A binder for this site on a BLUF domain-containing protein from Paracoccus sp. faces a mixed surface. Aromatic and aliphatic side chains lie among charged ones, spread over strands, loops and a helix, and any polar group that gets covered must give up some of its water.

The target sequence is: MLTLCHVVLYRSVAVLPAESEAERDMIRRARIKNRDLSVTGFLHREYDVYYQWFEGPGEKINDLMTVITADPRHSGVDILHRAANQPRRFADWAMGHSTTEHTSLFDWASQANVSLRRINPVQILDFLTRQAESQRAASQT

The starting binder, a helical miniprotein of 91 residues, is: SIEEFVDDLMRAFVAYVLMGGDHITEWQAERLRELRREALEDGIDFEEVLRAAEERYAGYSEEDREALEDFLRRFDEYVREGRDVVDLLRS

Predicted complex (target, then binder):
Amino acid sequence: MLTLCHVVLYRSVAVLPAESEAERDMIRRARIKNRDLSVTGFLHREYDVYYQWFEGPGEKINDLMTVITADPRHSGVDILHRAANQPRRFADWAMGHSTTEHTSLFDWASQANVSLRRINPVQILDFLTRQAESQRAASQT
Amino acid sequence: SIEEFVDDLMRAFVAYVLMGGDHITEWQAERLRELRREALEDGIDFEEVLRAAEERYAGYSEEDREALEDFLRRFDEYVREGRDVVDLLRS
Repeated sequence: MLTLCHVVLYRSVAVLPAESEAERDMIRRARIKNRDLSVTGFLHREYDVYYQWFEGPGEKINDLMTVITADPRHSGVDILHRAANQPRRFADWAMGHSTTEHTSLFDWASQANVSLRRINPVQILDFLTRQAESQRAASQT
Repeated sequence: SIEEFVDDLMRAFVAYVLMGGDHITEWQAERLRELRREALEDGIDFEEVLRAAEERYAGYSEEDREALEDFLRRFDEYVREGRDVVDLLRS
């Protein structure tokens, strides 16, 4: 049966250079921490903007958001969606990761005739879900 | 290269249009000033910059294309006027 979670979708400005050693280290450490906290999710970087969904126990999600908001590796944190009692959607990912080398959120939104500034949380979640599905399929080859 | 120049301008534009000027990092500000120096020293042809950028944003909505074109033209204006290009991100 589905485990009910607290969920958060946010975006922020990434301080670390894309694909830098520092960024890779940050992601690796986040995966370890997320596993320990029963947190799952997906991180997408579009240019220097992060979009991240994560889900898990409410207390842990709230604590994690406090840490992220104070983290100097993000500039600004804009919470786009937050809800309780939601199904877990990224159970196989402690933190999935994609960039514009995989696919572009903006190109995807453009094909749907959606302005970059008006991409809503449902559309972003759908995009992240598709990235996770695509990466699962690629890893099976 | 023109492609790297455009790519870095797009990074600044995307952060600005989505998050606003209050969240622009010191790294992004410094990179934008580096682009100004490259434009002046390397003689970057701004019409080539516009053409290369247009290839990336041709599929964007009209609103987004207009905003990006305005940002790029203002960057060129600031470079030619000797203004601090970081001020683009505060207006």

All structures here are computed, and every effect comes from a model's assessment of the interface, not from a measurement. Each variant is compared with the parent sequence, the best design up to that point.

The first variant swaps M to E at position 10, H to N at position 23 and L to A at position 68. Binder M10 rests on target Y47, H23 lies against target S75 and G76 with a backbone hydrogen bond to S75, and L68 has no steady target contact. Predicted affinity falls. None of the new residues holds onto the target, so lost contacts at 10 and 23 are a plausible cause, though the swaps cannot be separated.

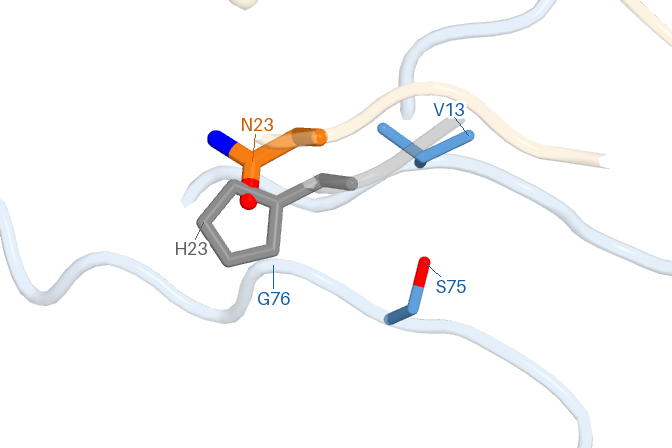
H23N near target V13, S75 and G76, with the old side chain in gray, the new one in orange and target residues in blue. These views use one predicted model apiece and draw its polar contacts as dashes; some don't hold up in repeat predictions, and the text doesn't count them.

Next comes L to R at position 18, in the binder's first helix. The leucine nestles against target V49, F106 and R117, and its backbone hydrogen-bonds to target R11. The modelled interface deteriorates sharply, and the binder cannot be placed with confidence. A positive charge probably fits badly among greasy groups flanked by the target's own arginines.

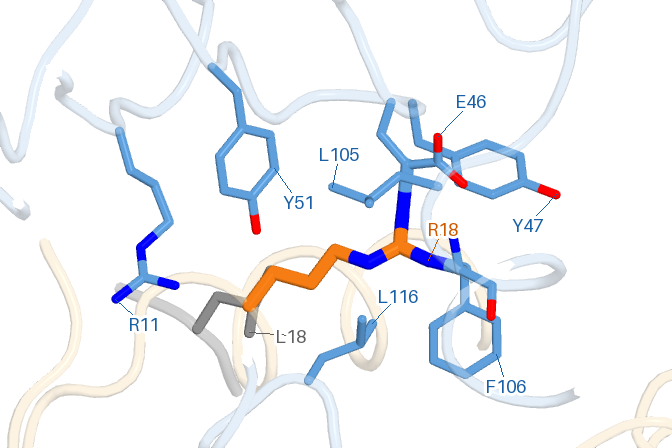
L18R with target R11, E46, Y47, Y51, L105, F106 and L116.

The same leucine then undergoes a swap of L to T at position 18. Predicted affinity is essentially unchanged, and the parent stays. Threonine keeps the backbone bond but loses the side-chain packing, while binder M10 picks up target F106. A small, uncharged residue seems tolerable here.

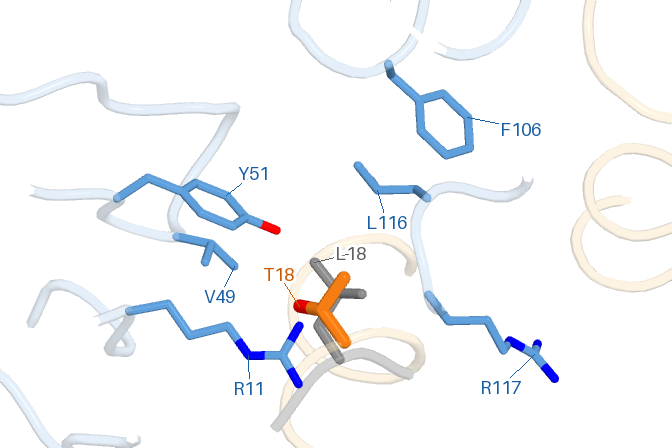
L18T with target R11, V49, Y51, F106, L116 and R117.

In a binder loop, Y to R at position 60 replaces a ring that leans on target F106 and L116. This is predicted to weaken binding. The arginine forms a salt bridge with target D107, which apparently does not repay the lost hydrophobic contact.

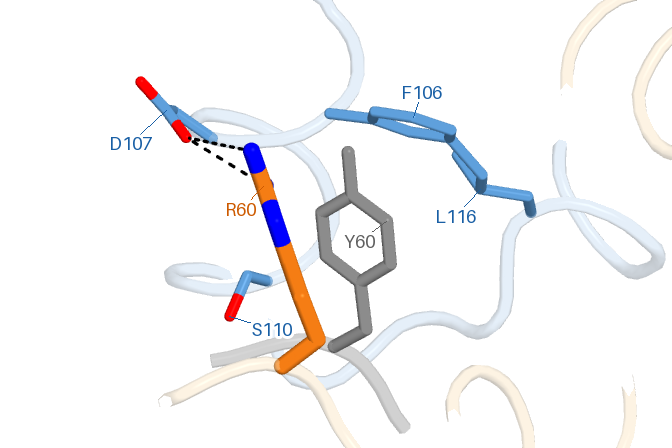
Y60R with target F106, D107, S110 and L116.

Another variant combines Y to L at position 60, S to T at position 61 and E to Q at position 63. Besides Y60's contacts, the parent has S61 grazing target S115, and E63 forming salt bridges with target R117 and R118. Predicted affinity decreases. L60 reaches only F106, T61 meets target N113, and Q63 keeps just a hydrogen bond to R118. Reduced packing and lost charge pairing could both contribute.

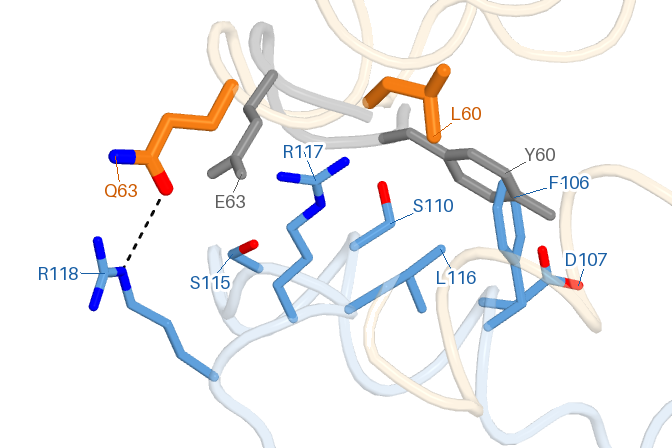
Y60L and E63Q with target F106, D107, S110, S115, L116, R117 and R118.

In the fourth helix, E to M at position 69 changes a residue with no lasting target contact. Predicted affinity rises, and the swap enters the parent sequence. Methionine makes no contact either, but binder W27 now touches target L16, and Y60 hydrogen-bonds to target D107. Any effect is presumably indirect, as the contacts at 69 do not explain it.

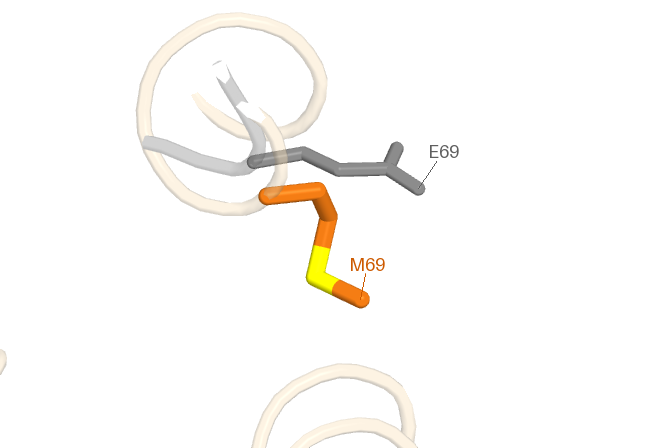
E69M, with no target residue close enough to be drawn.

With L to I at position 18, the side chain changes shape but not size. In the current parent, the leucine contacts target F106, L116 and R117. The variant is expected to be a stronger binder and is carried forward. Isoleucine keeps those partners and adds target R11 and V49. Its branch near the backbone may suit the pocket; threonine shares that branching but has less nonpolar surface to offer.

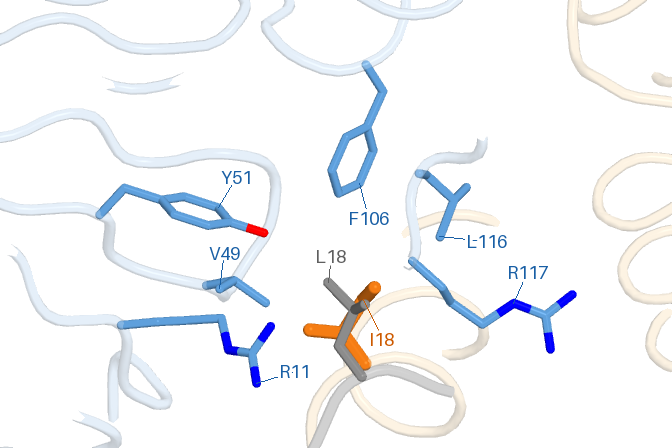
L18I with target R11, V49, Y51, F106, L116 and R117.

M to Y at position 10, A to Q at position 15 and I to L at position 18 arrive together. M10 sits on target Y47, A15 makes no steady contact, and I18 occupies the pocket just described. Predicted affinity falls steeply. Y10 still meets Y47, Q15 skims target V13, D48 and V49, and L18 shifts toward target Y51, losing L116 and R117. Binder H23 also loses its hydrogen bond to target S75. This variant alone cannot apportion the blame.

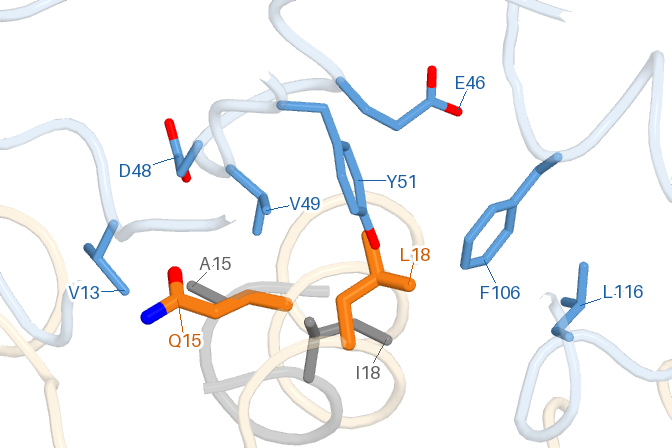
I18L and A15Q with target V13, E46, D48, V49, Y51, F106 and L116.

At the binder's N terminus, S to G at position 1 alters a residue that does not engage the target. Predicted affinity holds level, and the swap is not kept. Glycine is equally uninvolved.

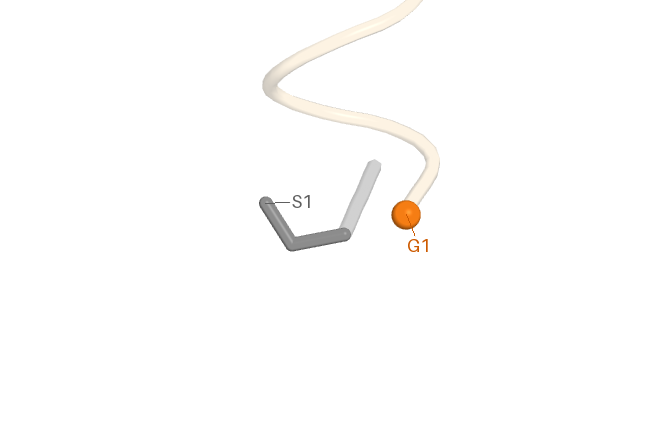
S1G, with no target residue near enough to show.

M to Y at position 10 now appears alone, replacing the methionine that lies against target Y47. The variant is expected to be a much weaker binder. The new ring still touches Y47, but binder V14 and Y57 lose their contacts with it, suggesting that a rigid, bulky group disturbs its neighbours. This swap could be enough to account for the earlier combination's result.

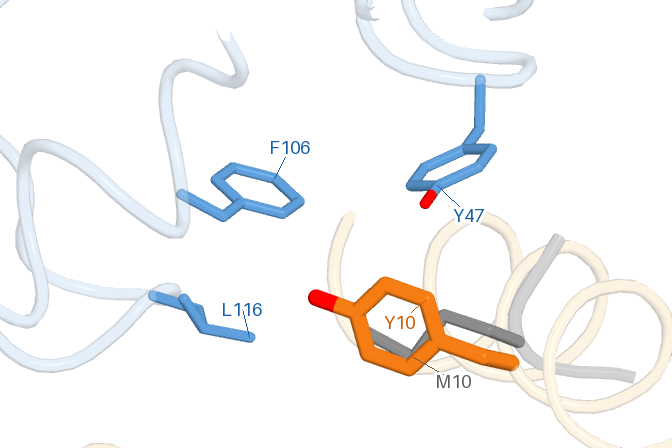
M10Y with target Y47, F106 and L116.

The next variant carries A to Q at position 15, Y to K at position 16 and W to R at position 27. A15 and Y16 have no steady target partners, while W27 contacts target L16, P17 and D48 and hydrogen-bonds to the backbone of V15. The modelled interface improves, and all three swaps join the parent sequence. Q15 brushes target V13 and D48, and K16 stays clear. R27 retains P17 and forms a salt bridge with D48, despite the like charge of target R45 nearby. That bridge is a tempting explanation, but no variant isolates it.

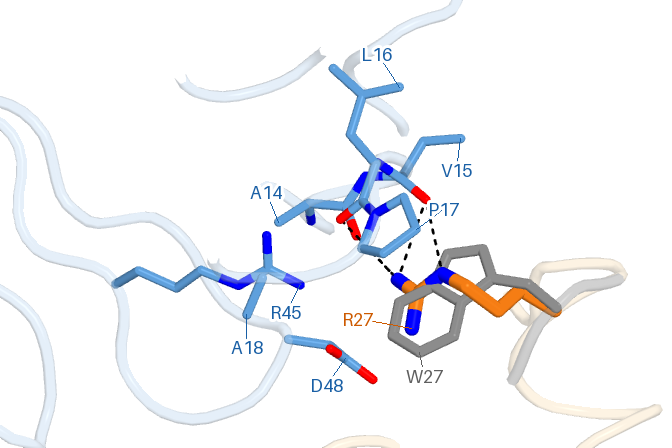
W27R with target A14, V15, L16, P17, A18, R45 and D48.

In the loop after the first helix, T to Y at position 25 enlarges a residue that touches target V15. Predicted affinity decreases greatly. Tyrosine reaches target V13 and hydrogen-bonds to S75, while binder H23 loses S75 and G76, and M19 loses target S12. The ring seems to win its contacts by displacing others.

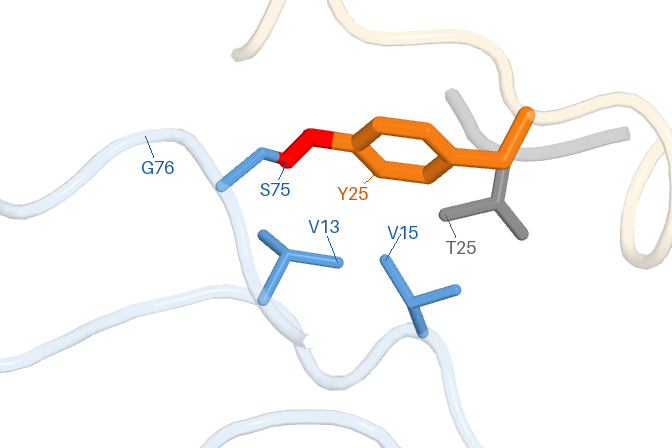
T25Y with target V13, V15, S75 and G76.

The first helix then receives D to E at position 7, R to K at position 11 and F to I at position 13. D7 and F13 only graze target Y47 and L116, respectively. Binder R11 lies against target Y47 and forms a salt bridge with D48, close to target R45. The swaps are predicted to weaken binding substantially. E7 gains a hydrogen bond to Y47, but K11 loses D48 and I13 leaves the interface. Lysine may not reproduce arginine's reach and geometry, although the other swaps could matter too.

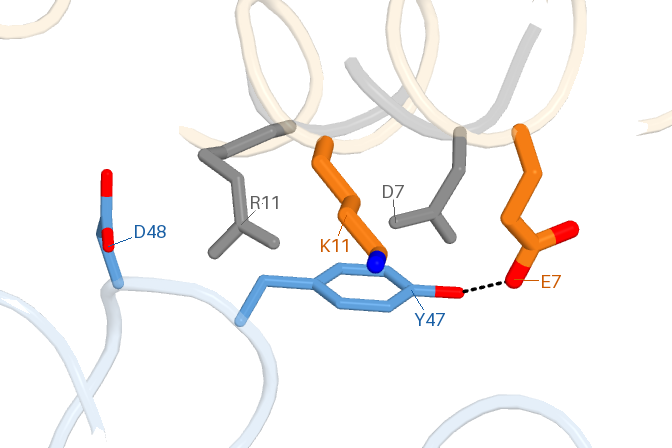
R11K and D7E with target Y47 and D48.

Y to L at position 57, in the third helix, replaces a tyrosine that hydrogen-bonds to target Y47. Predicted affinity falls. Leucine has no hydroxyl and makes no steady contact. Binder R56 bonds to Y47 instead, apparently without making up the difference.

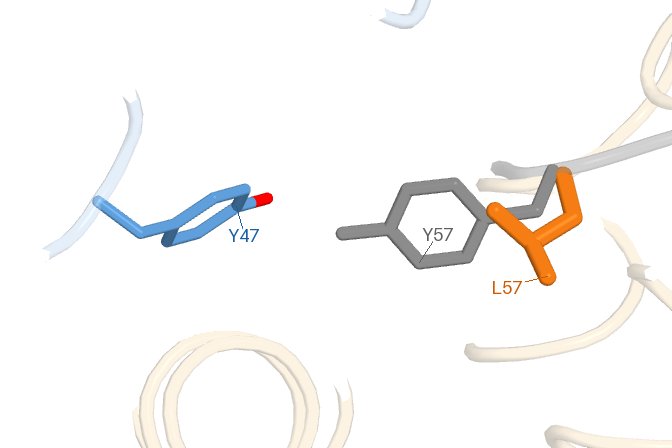
Y57L with target Y47.

With T to G at position 25, the side chain touching target V15 is removed. The modelled interface deteriorates. That contact disappears, as do those of binder H23 with target S75 and M19 with G76. Since tyrosine also disturbed these neighbours, a modest side chain may help hold the loop in place.

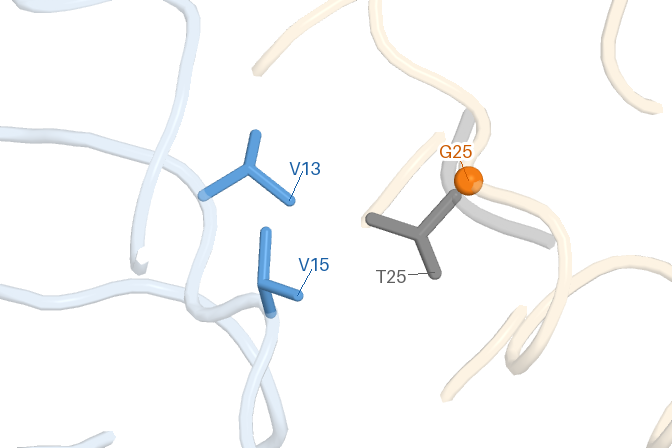
T25G with target V13 and V15.

D to T at position 64 changes an aspartate that hydrogen-bonds to target S115 and the backbone of L116, and forms a salt bridge with R117. Predicted affinity decreases. Threonine settles against target F106 and S110 instead, and binder I18 loses F106. A lone hydroxyl probably cannot replace the carboxylate's polar network.

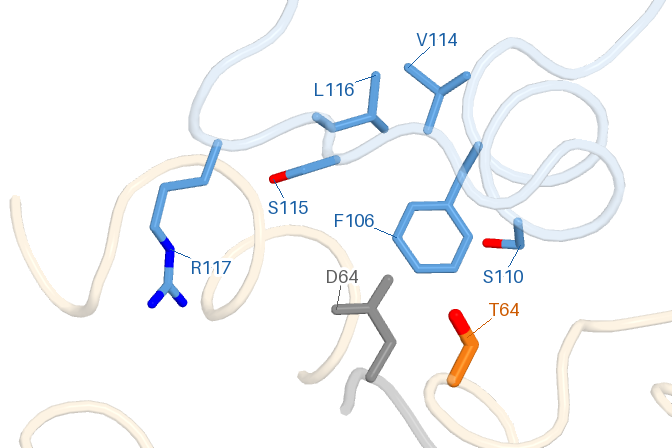
D64T with target F106, S110, V114, S115, L116 and R117.

The best design overall therefore carries Q15, K16, I18, R27 and M69. Its interface is modelled with confidence, and it is expected to be a much stronger binder than the starting design.

Its sequence is: SIEEFVDDLMRAFVQKVIMGGDHITERQAERLRELRREALEDGIDFEEVLRAAEERYAGYSEEDREALMDFLRRFDEYVREGRDVVDLLRS

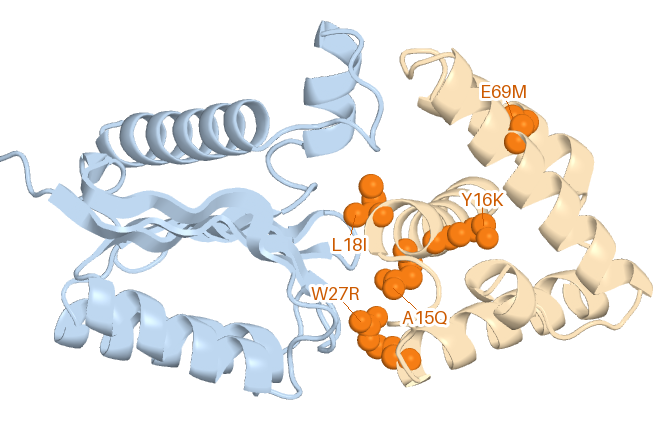
The final complex, with the target in pale blue, the binder in pale orange and side chains that differ from the start as orange spheres.

For this target, the predictions favor a hydrophobic center with well-placed polar partners around it. Binder I18 fits among target V49, F106 and L116, with Y60 also covering F106 and L116, and M19 lying across target residues 11 to 13. Target Y47 is best served by flexible M10, compact V14 and the hydrogen bond from Y57. Arginines at binder positions 11 and 27 pair with target D48, while acids at 63 and 64 meet the target's S115 to R118 loop, though only 64 was changed alone. H23 and a modestly sized T25 secure the edge at target S75 and V15. The predictions argue against arginine at 18 or 60, tyrosine at 10 or 25, glycine at 25, and giving up the hydrogen-bonding groups of Y57 or D64.